# Editing a minibinder against an HPF/RaiA family protein

The target is the HPF/RaiA family ribosome-associated protein from Shimia thalassica.

Target sequence: MNIQKEISMHIEVSTDNSIEGSEALNSLIRGLVVSELARLDYHLTRIEVHLSKARSASTGQEEMHCVIEGRLKGRKPVVANDTATTLEKAAKGAAGKLKSSLDSTLGKLSDNR

Starting binder sequence: MSRPERLLERYESENEVRQLREKYDELERLLRRERSEAVRGQIASTMKIIAILMKILARWVAELAEEEAEEERQ

In silico complex, binder last:
Amino acid sequence: MNIQKEISMHIEVSTDNSIEGSEALNSLIRGLVVSELARLDYHLTRIEVHLSKARSASTGQEEMHCVIEGRLKGRKPVVANDTATTLEKAAKGAAGKLKSSLDSTLGKLSDNR
Amino acid sequence: MSRPERLLERYESENEVRQLREKYDELERLLRRERSEAVRGQIASTMKIIAILMKILARWVAELAEEEAEEERQ
């Protein structure tokens, strides 16, 4: 197995003190993000994933939060976030929103508008 | 990005950082007065997200400032 090729996209995963961090968690989240952003023609140079959790005031249940930053070369960072009942779902949702934002950005460039 | 576009982007991004800091400070004040643990938790969670956004944007501003400094040295 060649783990070095899987992280060549400079994906960094971090957790705050509310989440027990591990390399297993980091690897899982990196895989989910890569899968969501598999079409690398968005020219991403770096992705940072920030994971946290908190208790919802409205439901009393734990909420998992993911903030994801995507960098296009020489452009303002694109940021998306999501909240879900699991870290996996929050990360997948945030990556999907990031993809949608990037698709919109690339669409505008193609339209020359 | 042209130099005028970079300077404008930096100016606008610096303003965004100030707005985020203002929101952060306001939430901090609300947190001190809030007695409900659930509401306190939600305020703290929002503050964590704002802090992350401020770090991301401040880094962007620093990148724009460094590029400007490099061009001035040429």

All structures and binding effects described here are inferred by computation, not observed in experiments.

## The target's Gly74–Pro77 loop and neighboring strands

Q: Trial 1 applies M1Q and W60D to the starting design, the initial incumbent. How does it fare?

A: It suffers a large predicted loss. Binder Met1 only grazes target Gly74, whereas Trp60, on binder helix 2, lies against target Arg75, Lys76 and Pro77. The variant has no reliable pose. Replacing a broad ring with a small acid plausibly strips away packing, though the two edits are not separated.

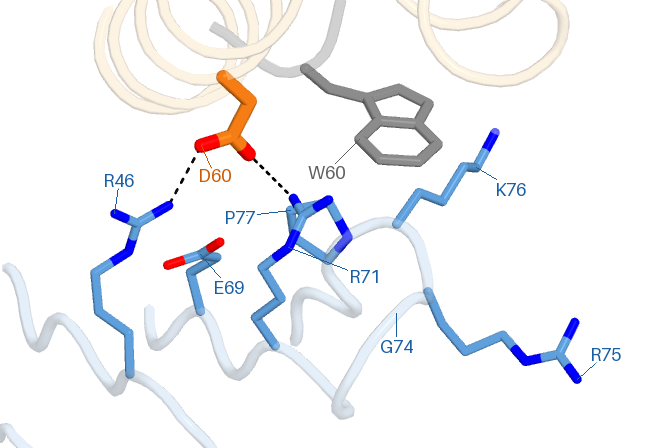
W60D near target Arg75, Lys76 and Pro77, with the old side chain gray, the new one orange and target residues blue. Dashes in these pictures mark polar contacts in a single prediction; the text goes by what most predictions agree on, which may be fewer bonds.

Q: What follows from A38Y and I56Y in trial 2?

A: The variant is far inferior by the score. On binder helix 2, Ala38 touches target Ala57, and Ile56 rests on target Glu69, Pro77 and Val79. Either tyrosine may be too bulky, but no dependable pose emerges to show which.

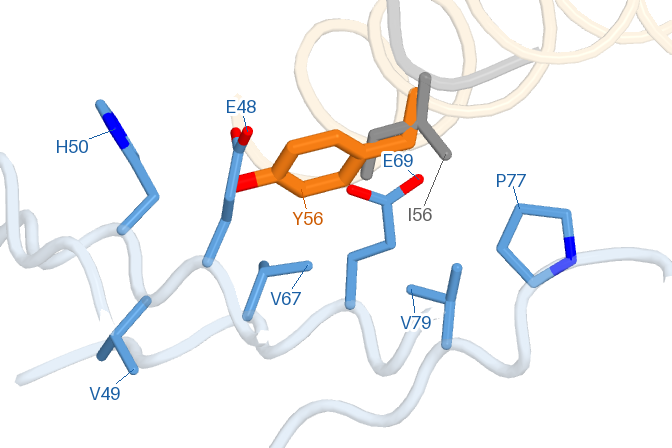
I56Y among target His50, Val67, Glu69, Pro77 and Val79.

Q: How do M1I and I56M compare with the incumbent in trial 3?

A: They bring a predicted loss. Binder Ile1 still brushes target Gly74, and Met56 keeps the same target partners, Glu69, Pro77 and Val79. The contacts do not explain the decline.

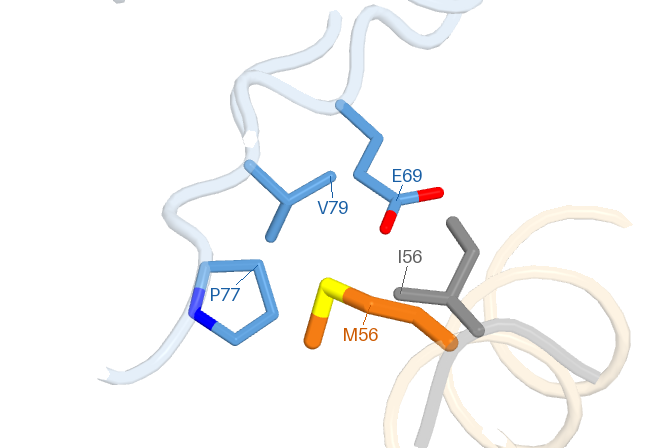
I56M beside target Glu69, Pro77 and Val79.

Q: Trial 4 combines E9K with R59Y. What happens?

A: The predicted loss is large, and the pose becomes uncertain. Glu9, on binder helix 1, forms a salt bridge with target Lys76. Arg59, on helix 2, bridges to target Glu48 and Glu69, despite lying near the like-charged target Arg46. Reversing one charge and removing the other probably sacrifices both sets of attractions.

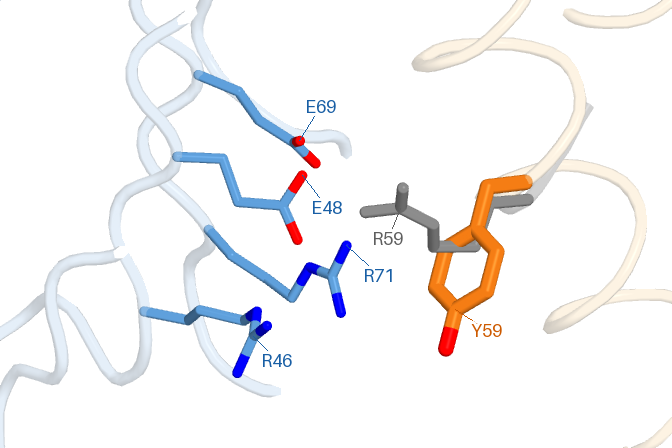
R59Y with target Arg46, Glu48, Glu69 and Arg71.

## Around target Ala57, His65 and Val67

Q: What does A38V do alone in trial 5?

A: The score is essentially unchanged, so the incumbent stays. Binder Val38 touches target Ala57 just as alanine does. The site seems to accept a small branched side chain without rewarding it here.

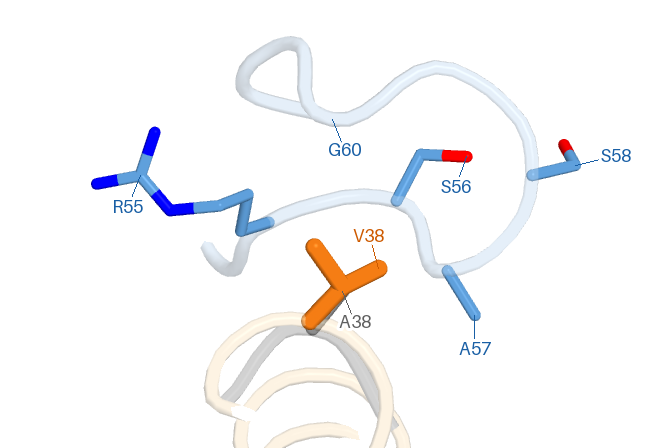
A38V near target Arg55, Ser56 and Ala57.

Q: How does I49R fare in trial 6?

A: It yields a predicted gain and becomes the incumbent. Ile49, on binder helix 2, sits against target Val67. Arginine keeps that contact and also reaches target His65, packing against it and forming a hydrogen bond. The likely advantage is a long hydrocarbon stem for packing combined with a polar tip.

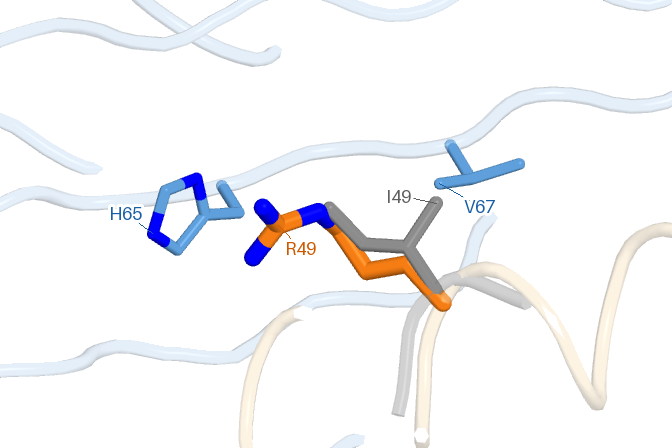
I49R beside target His65 and Val67.

Q: Trial 7 makes R49L and L53R in this incumbent. What is the result?

A: The design is far inferior by the score and lacks a trustworthy pose. Leucine cannot supply binder Arg49's hydrogen bond to target His65. Binder Leu53 only lightly touches target Val79, but arginine there would bring a charge toward a nonpolar side chain. Either edit could be responsible.

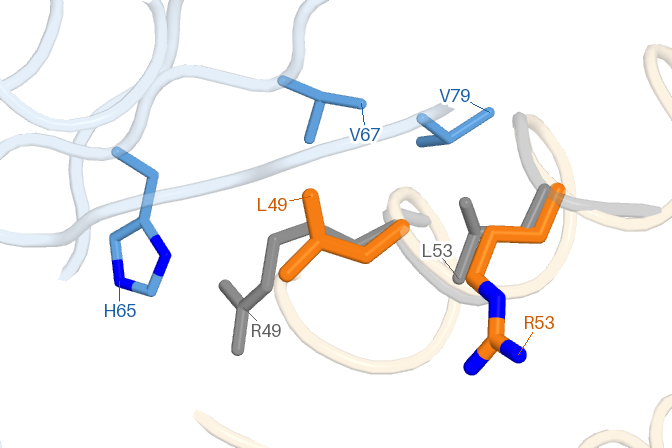
R49L and L53R with target His65, Val67 and Val79.

Q: What comes of pairing A38V with E63S in trial 8?

A: The pair is superior by the score, and both edits join I49R in the incumbent. Binder Val38 now packs against target Arg55 as well as Ala57, and binder Gln42 also gains contact with that arginine.

Binder Glu63 bridges to target Arg71 in the starting design, but has no stable partner going into this trial, and neither does the serine replacing it. The added packing may help, yet A38V alone is neutral in the starting design, so the credit cannot be assigned.

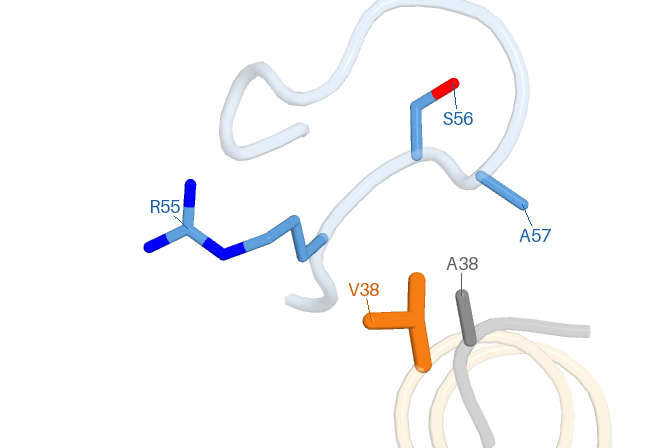
A38V with target Arg55, Ser56 and Ala57.

Q: Trial 9 introduces R49Q and I56L. How does it compare?

A: A large predicted loss results, with no reliable pose. Glutamine is shorter than binder Arg49 and may not reach target His65 in the same way. Leucine branches differently from binder Ile56 and may fit less well over target Pro77 and Val79. Their separate effects are unknown.

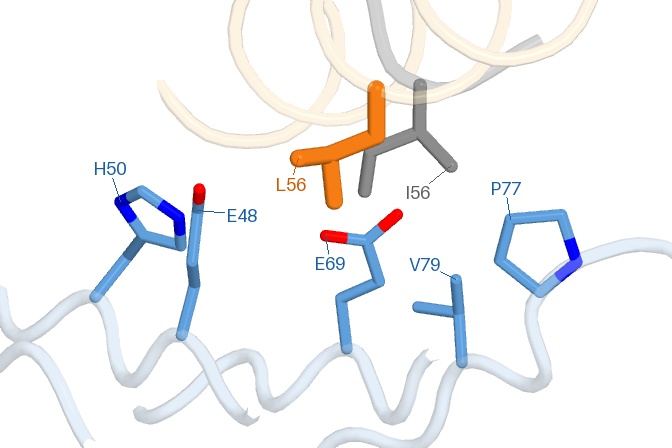
I56L near target Glu69, Pro77 and Val79.

Q: What is the effect of Q42L in trial 10?

A: This single edit causes a large predicted loss. Gln42, on binder helix 2, packs against target Arg55 and Ser56 and hydrogen-bonds to the backbone of target Ala57. Leucine has no polar group for that bond and holds no lasting contact.

Other contacts vanish too: binder Val38's packing on target Arg55, binder Arg49's packing on target His65, and binder Lys48's hydrogen bond to target Asn17. This suggests that the glutamine helps seat the whole helix.

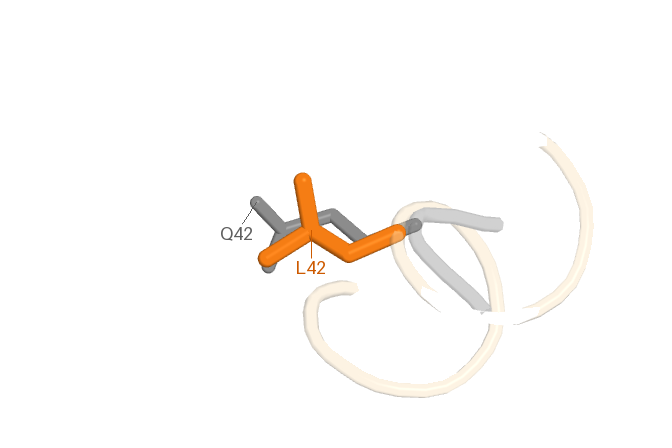
Q42L, with the old binder laid onto the new pose and no target residue near enough to draw.

Q: And Q42M together with R59Y, in trial 11?

A: The variant is far inferior by the score, and its placement is uncertain. Methionine resembles binder Gln42 in length but lacks the amide that bonds to the target backbone. Tyrosine also removes the charge of binder Arg59, which in this incumbent pairs with target Glu69 while packing against target Arg71. Both changes may contribute.

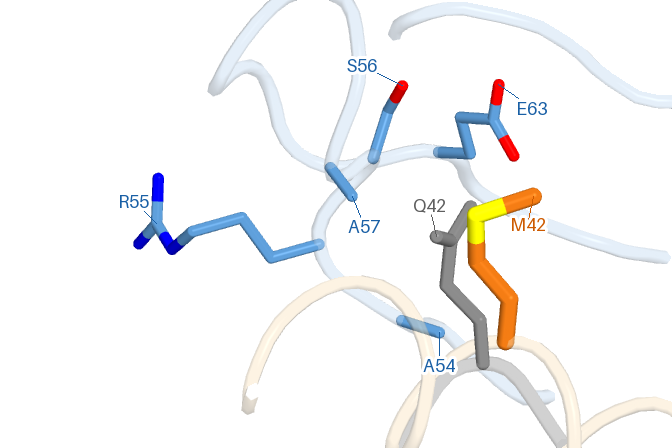
Q42M near target Arg55, Ser56 and Ala57, with the variant laid onto the earlier design's pose.

## Around target His50, Glu69 and Pro77

Q: Trial 12 makes I56M and W60F. What is the outcome?

A: It is a large predicted loss. Binder Ile56 and Trp60 both rest on target Pro77, with the tryptophan also covering target Arg75 and Lys76. A more flexible chain and a smaller ring may loosen this shared patch, although no credible pose is available to check.

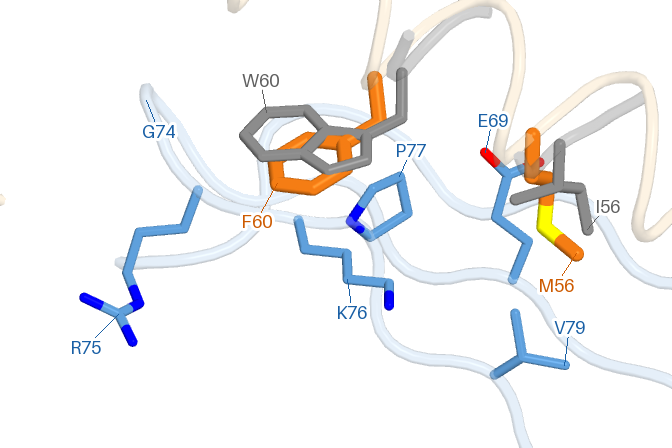
W60F and I56M with target Glu69, Arg75, Lys76, Pro77 and Val79.

Q: How does R59M perform on its own in trial 13?

A: It is far inferior by the score and yields no dependable pose. Methionine offers a long chain that might pack against target Arg71, but it cannot form binder Arg59's salt bridge to target Glu69. That attraction apparently outweighs any repulsion between the two arginines.

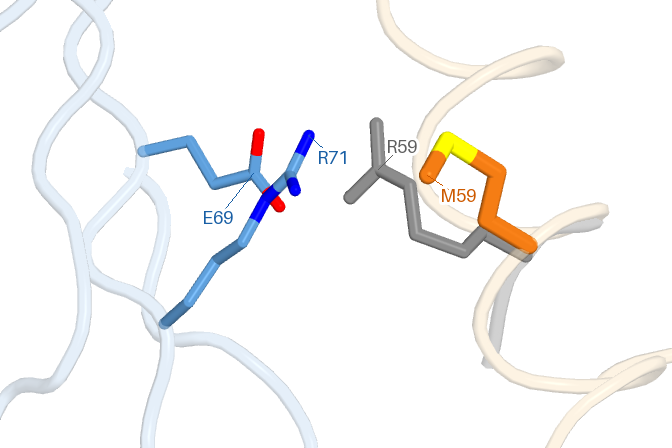
R59M beside target Glu69 and Arg71.

Q: What do E9A and I52E produce in trial 14?

A: They produce a large predicted loss, leaving the pose unresolved. Alanine removes binder Glu9's salt bridge to target Lys76. Ile52, on binder helix 2, packs against target His50, and glutamate there could carry the cost of burying a charge. Neither effect is isolated.

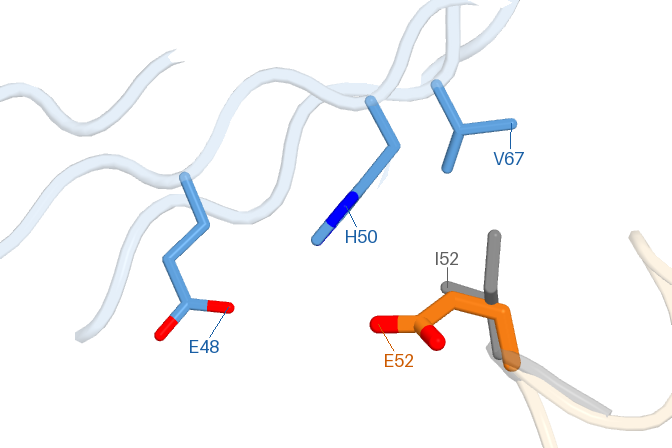
I52E near target Glu48, His50 and Val67.

Q: Trial 15 couples E9W with I56M. Where does it stand?

A: It stands far below the incumbent by the score, without a reliable pose. Tryptophan cannot replace binder Glu9's charge pairing with target Lys76, and methionine may alter binder Ile56's fit against target Pro77 and Val79. I56M has appeared only alongside other edits, so its share is unclear.

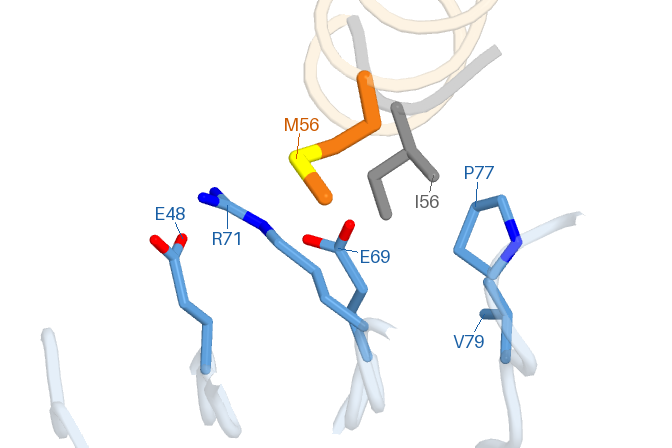
I56M near target Glu69, Pro77 and Val79, with the variant laid onto the earlier design's pose.

Q: What happens with S13Q and W60E in trial 16?

A: The predicted loss is large, and the binder has no well-defined placement. Ser13, on binder helix 1, only skims target Lys76, so losing binder Trp60 is the likelier cause. An acid might seem suited to target Arg75 and Lys76, but this loop appears to favor a broad packing surface.

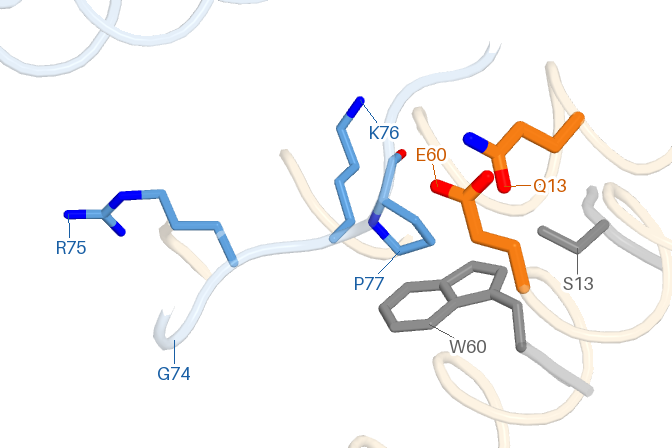
W60E and S13Q with target Gly74, Arg75, Lys76 and Pro77.

## Across the target's strands and Asp16

Q: Trial 17 combines R49I with R59Y. How does it fare?

A: It is far inferior by the score. Binder Ile49 packs against target His65 and Val67 but lacks arginine's hydrogen bond. Binder Tyr59 loses the salt bridge to target Glu69 and only grazes target Arg71. Binder Lys48's hydrogen bond to target Asn17 also disappears. Retained packing seems unable to make up for these polar contacts.

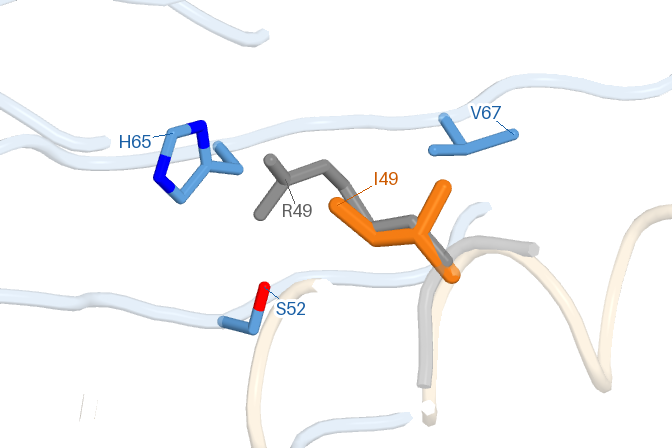
R49I with target Ser52, His65 and Val67.

Q: What results from K48H and L57F in trial 18?

A: The result is a predicted gain, and both edits enter the incumbent. On binder helix 2, Lys48 forms a salt bridge with target Asp16 and a hydrogen bond with target Asn17, whereas histidine simply packs against that aspartate.

On the same helix, Leu57 scarcely reaches target Lys76, while phenylalanine lies against target Lys76, Pro77 and Val79. The ring's wider nonpolar contact is a plausible source of the gain, but neither edit is tested alone.

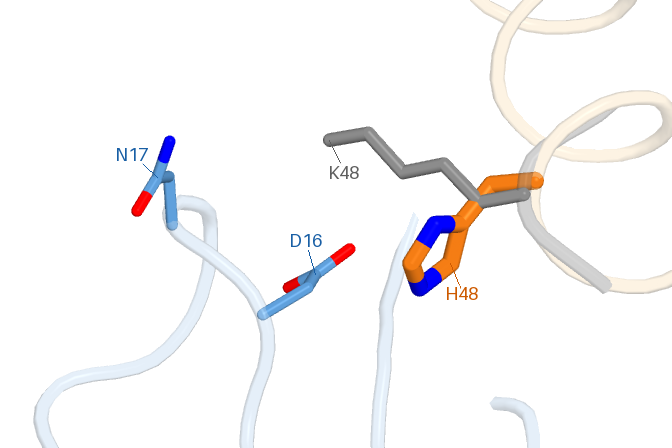
K48H beside target Asp16 and Asn17.

Q: What does R59Y do by itself in trial 19?

A: It gives a predicted loss, so the incumbent stays. Binder Tyr59 keeps no consistent target contact, giving up both the salt bridge to target Glu69 and the packing against target Arg71. As with methionine, an uncharged side chain appears to be a poor substitute for arginine here.

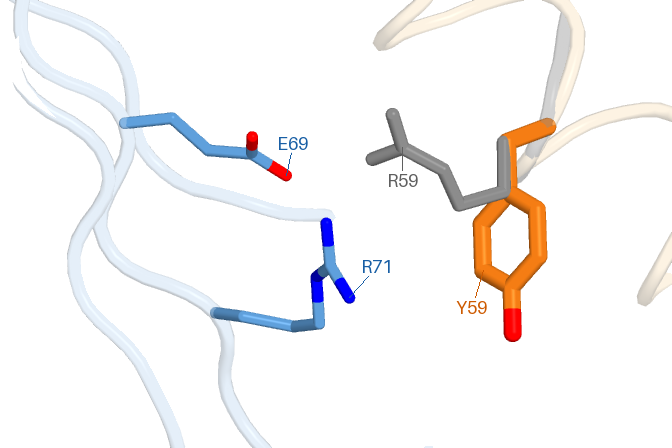
R59Y with target Glu69 and Arg71.

## What this target wants from a binder

The best design comes from trial 18 and carries A38V, K48H, I49R, L57F and E63S. It is far superior to the starting design by the score, and its interface is predicted with confidence.

Best binder sequence: MSRPERLLERYESENEVRQLREKYDELERLLRRERSEVVRGQIASTMHRIAILMKIFARWVASLAEEEAEEERQ

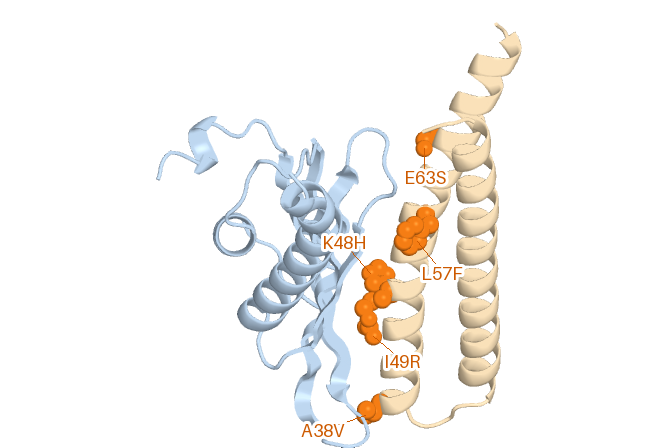
The whole complex, with the target pale blue, the binder pale orange and side chains that differ from the start shown as orange spheres.

The predictions favor an interface carried mainly by binder helix 2, with three polar anchors supported by single-edit trials. Binder Gln42 offers an amide to the backbone of target Ala57. Binder Arg49 provides reach, packing on target Val67 and hydrogen-bonding to target His65. Binder Arg59 supplies a positive charge for target Glu69.

Around these anchors, the predictions favor closely fitted packing, though the evidence comes from paired edits. Binder Ile56, Phe57 and Trp60 together cover the target's Pro77 region, with Leu53 against target Val79 and Ile52 against target His50. Small, nonpolar binder Val38 suits target Arg55 and Ala57. On helix 1, binder Glu9 and Glu16 pair with target Lys76, although Glu16 is never varied. Binder positions 48 and 63 appear able to do without their original salt bridges.

The clearest things to avoid are a nonpolar side chain at binder position 42 and an uncharged one at 59. More tentatively, the predictions disfavor charges at binder positions 52 and 53, removing the acid at 9, shrinking Trp60, and replacing Ile56, even with a similar hydrophobic residue.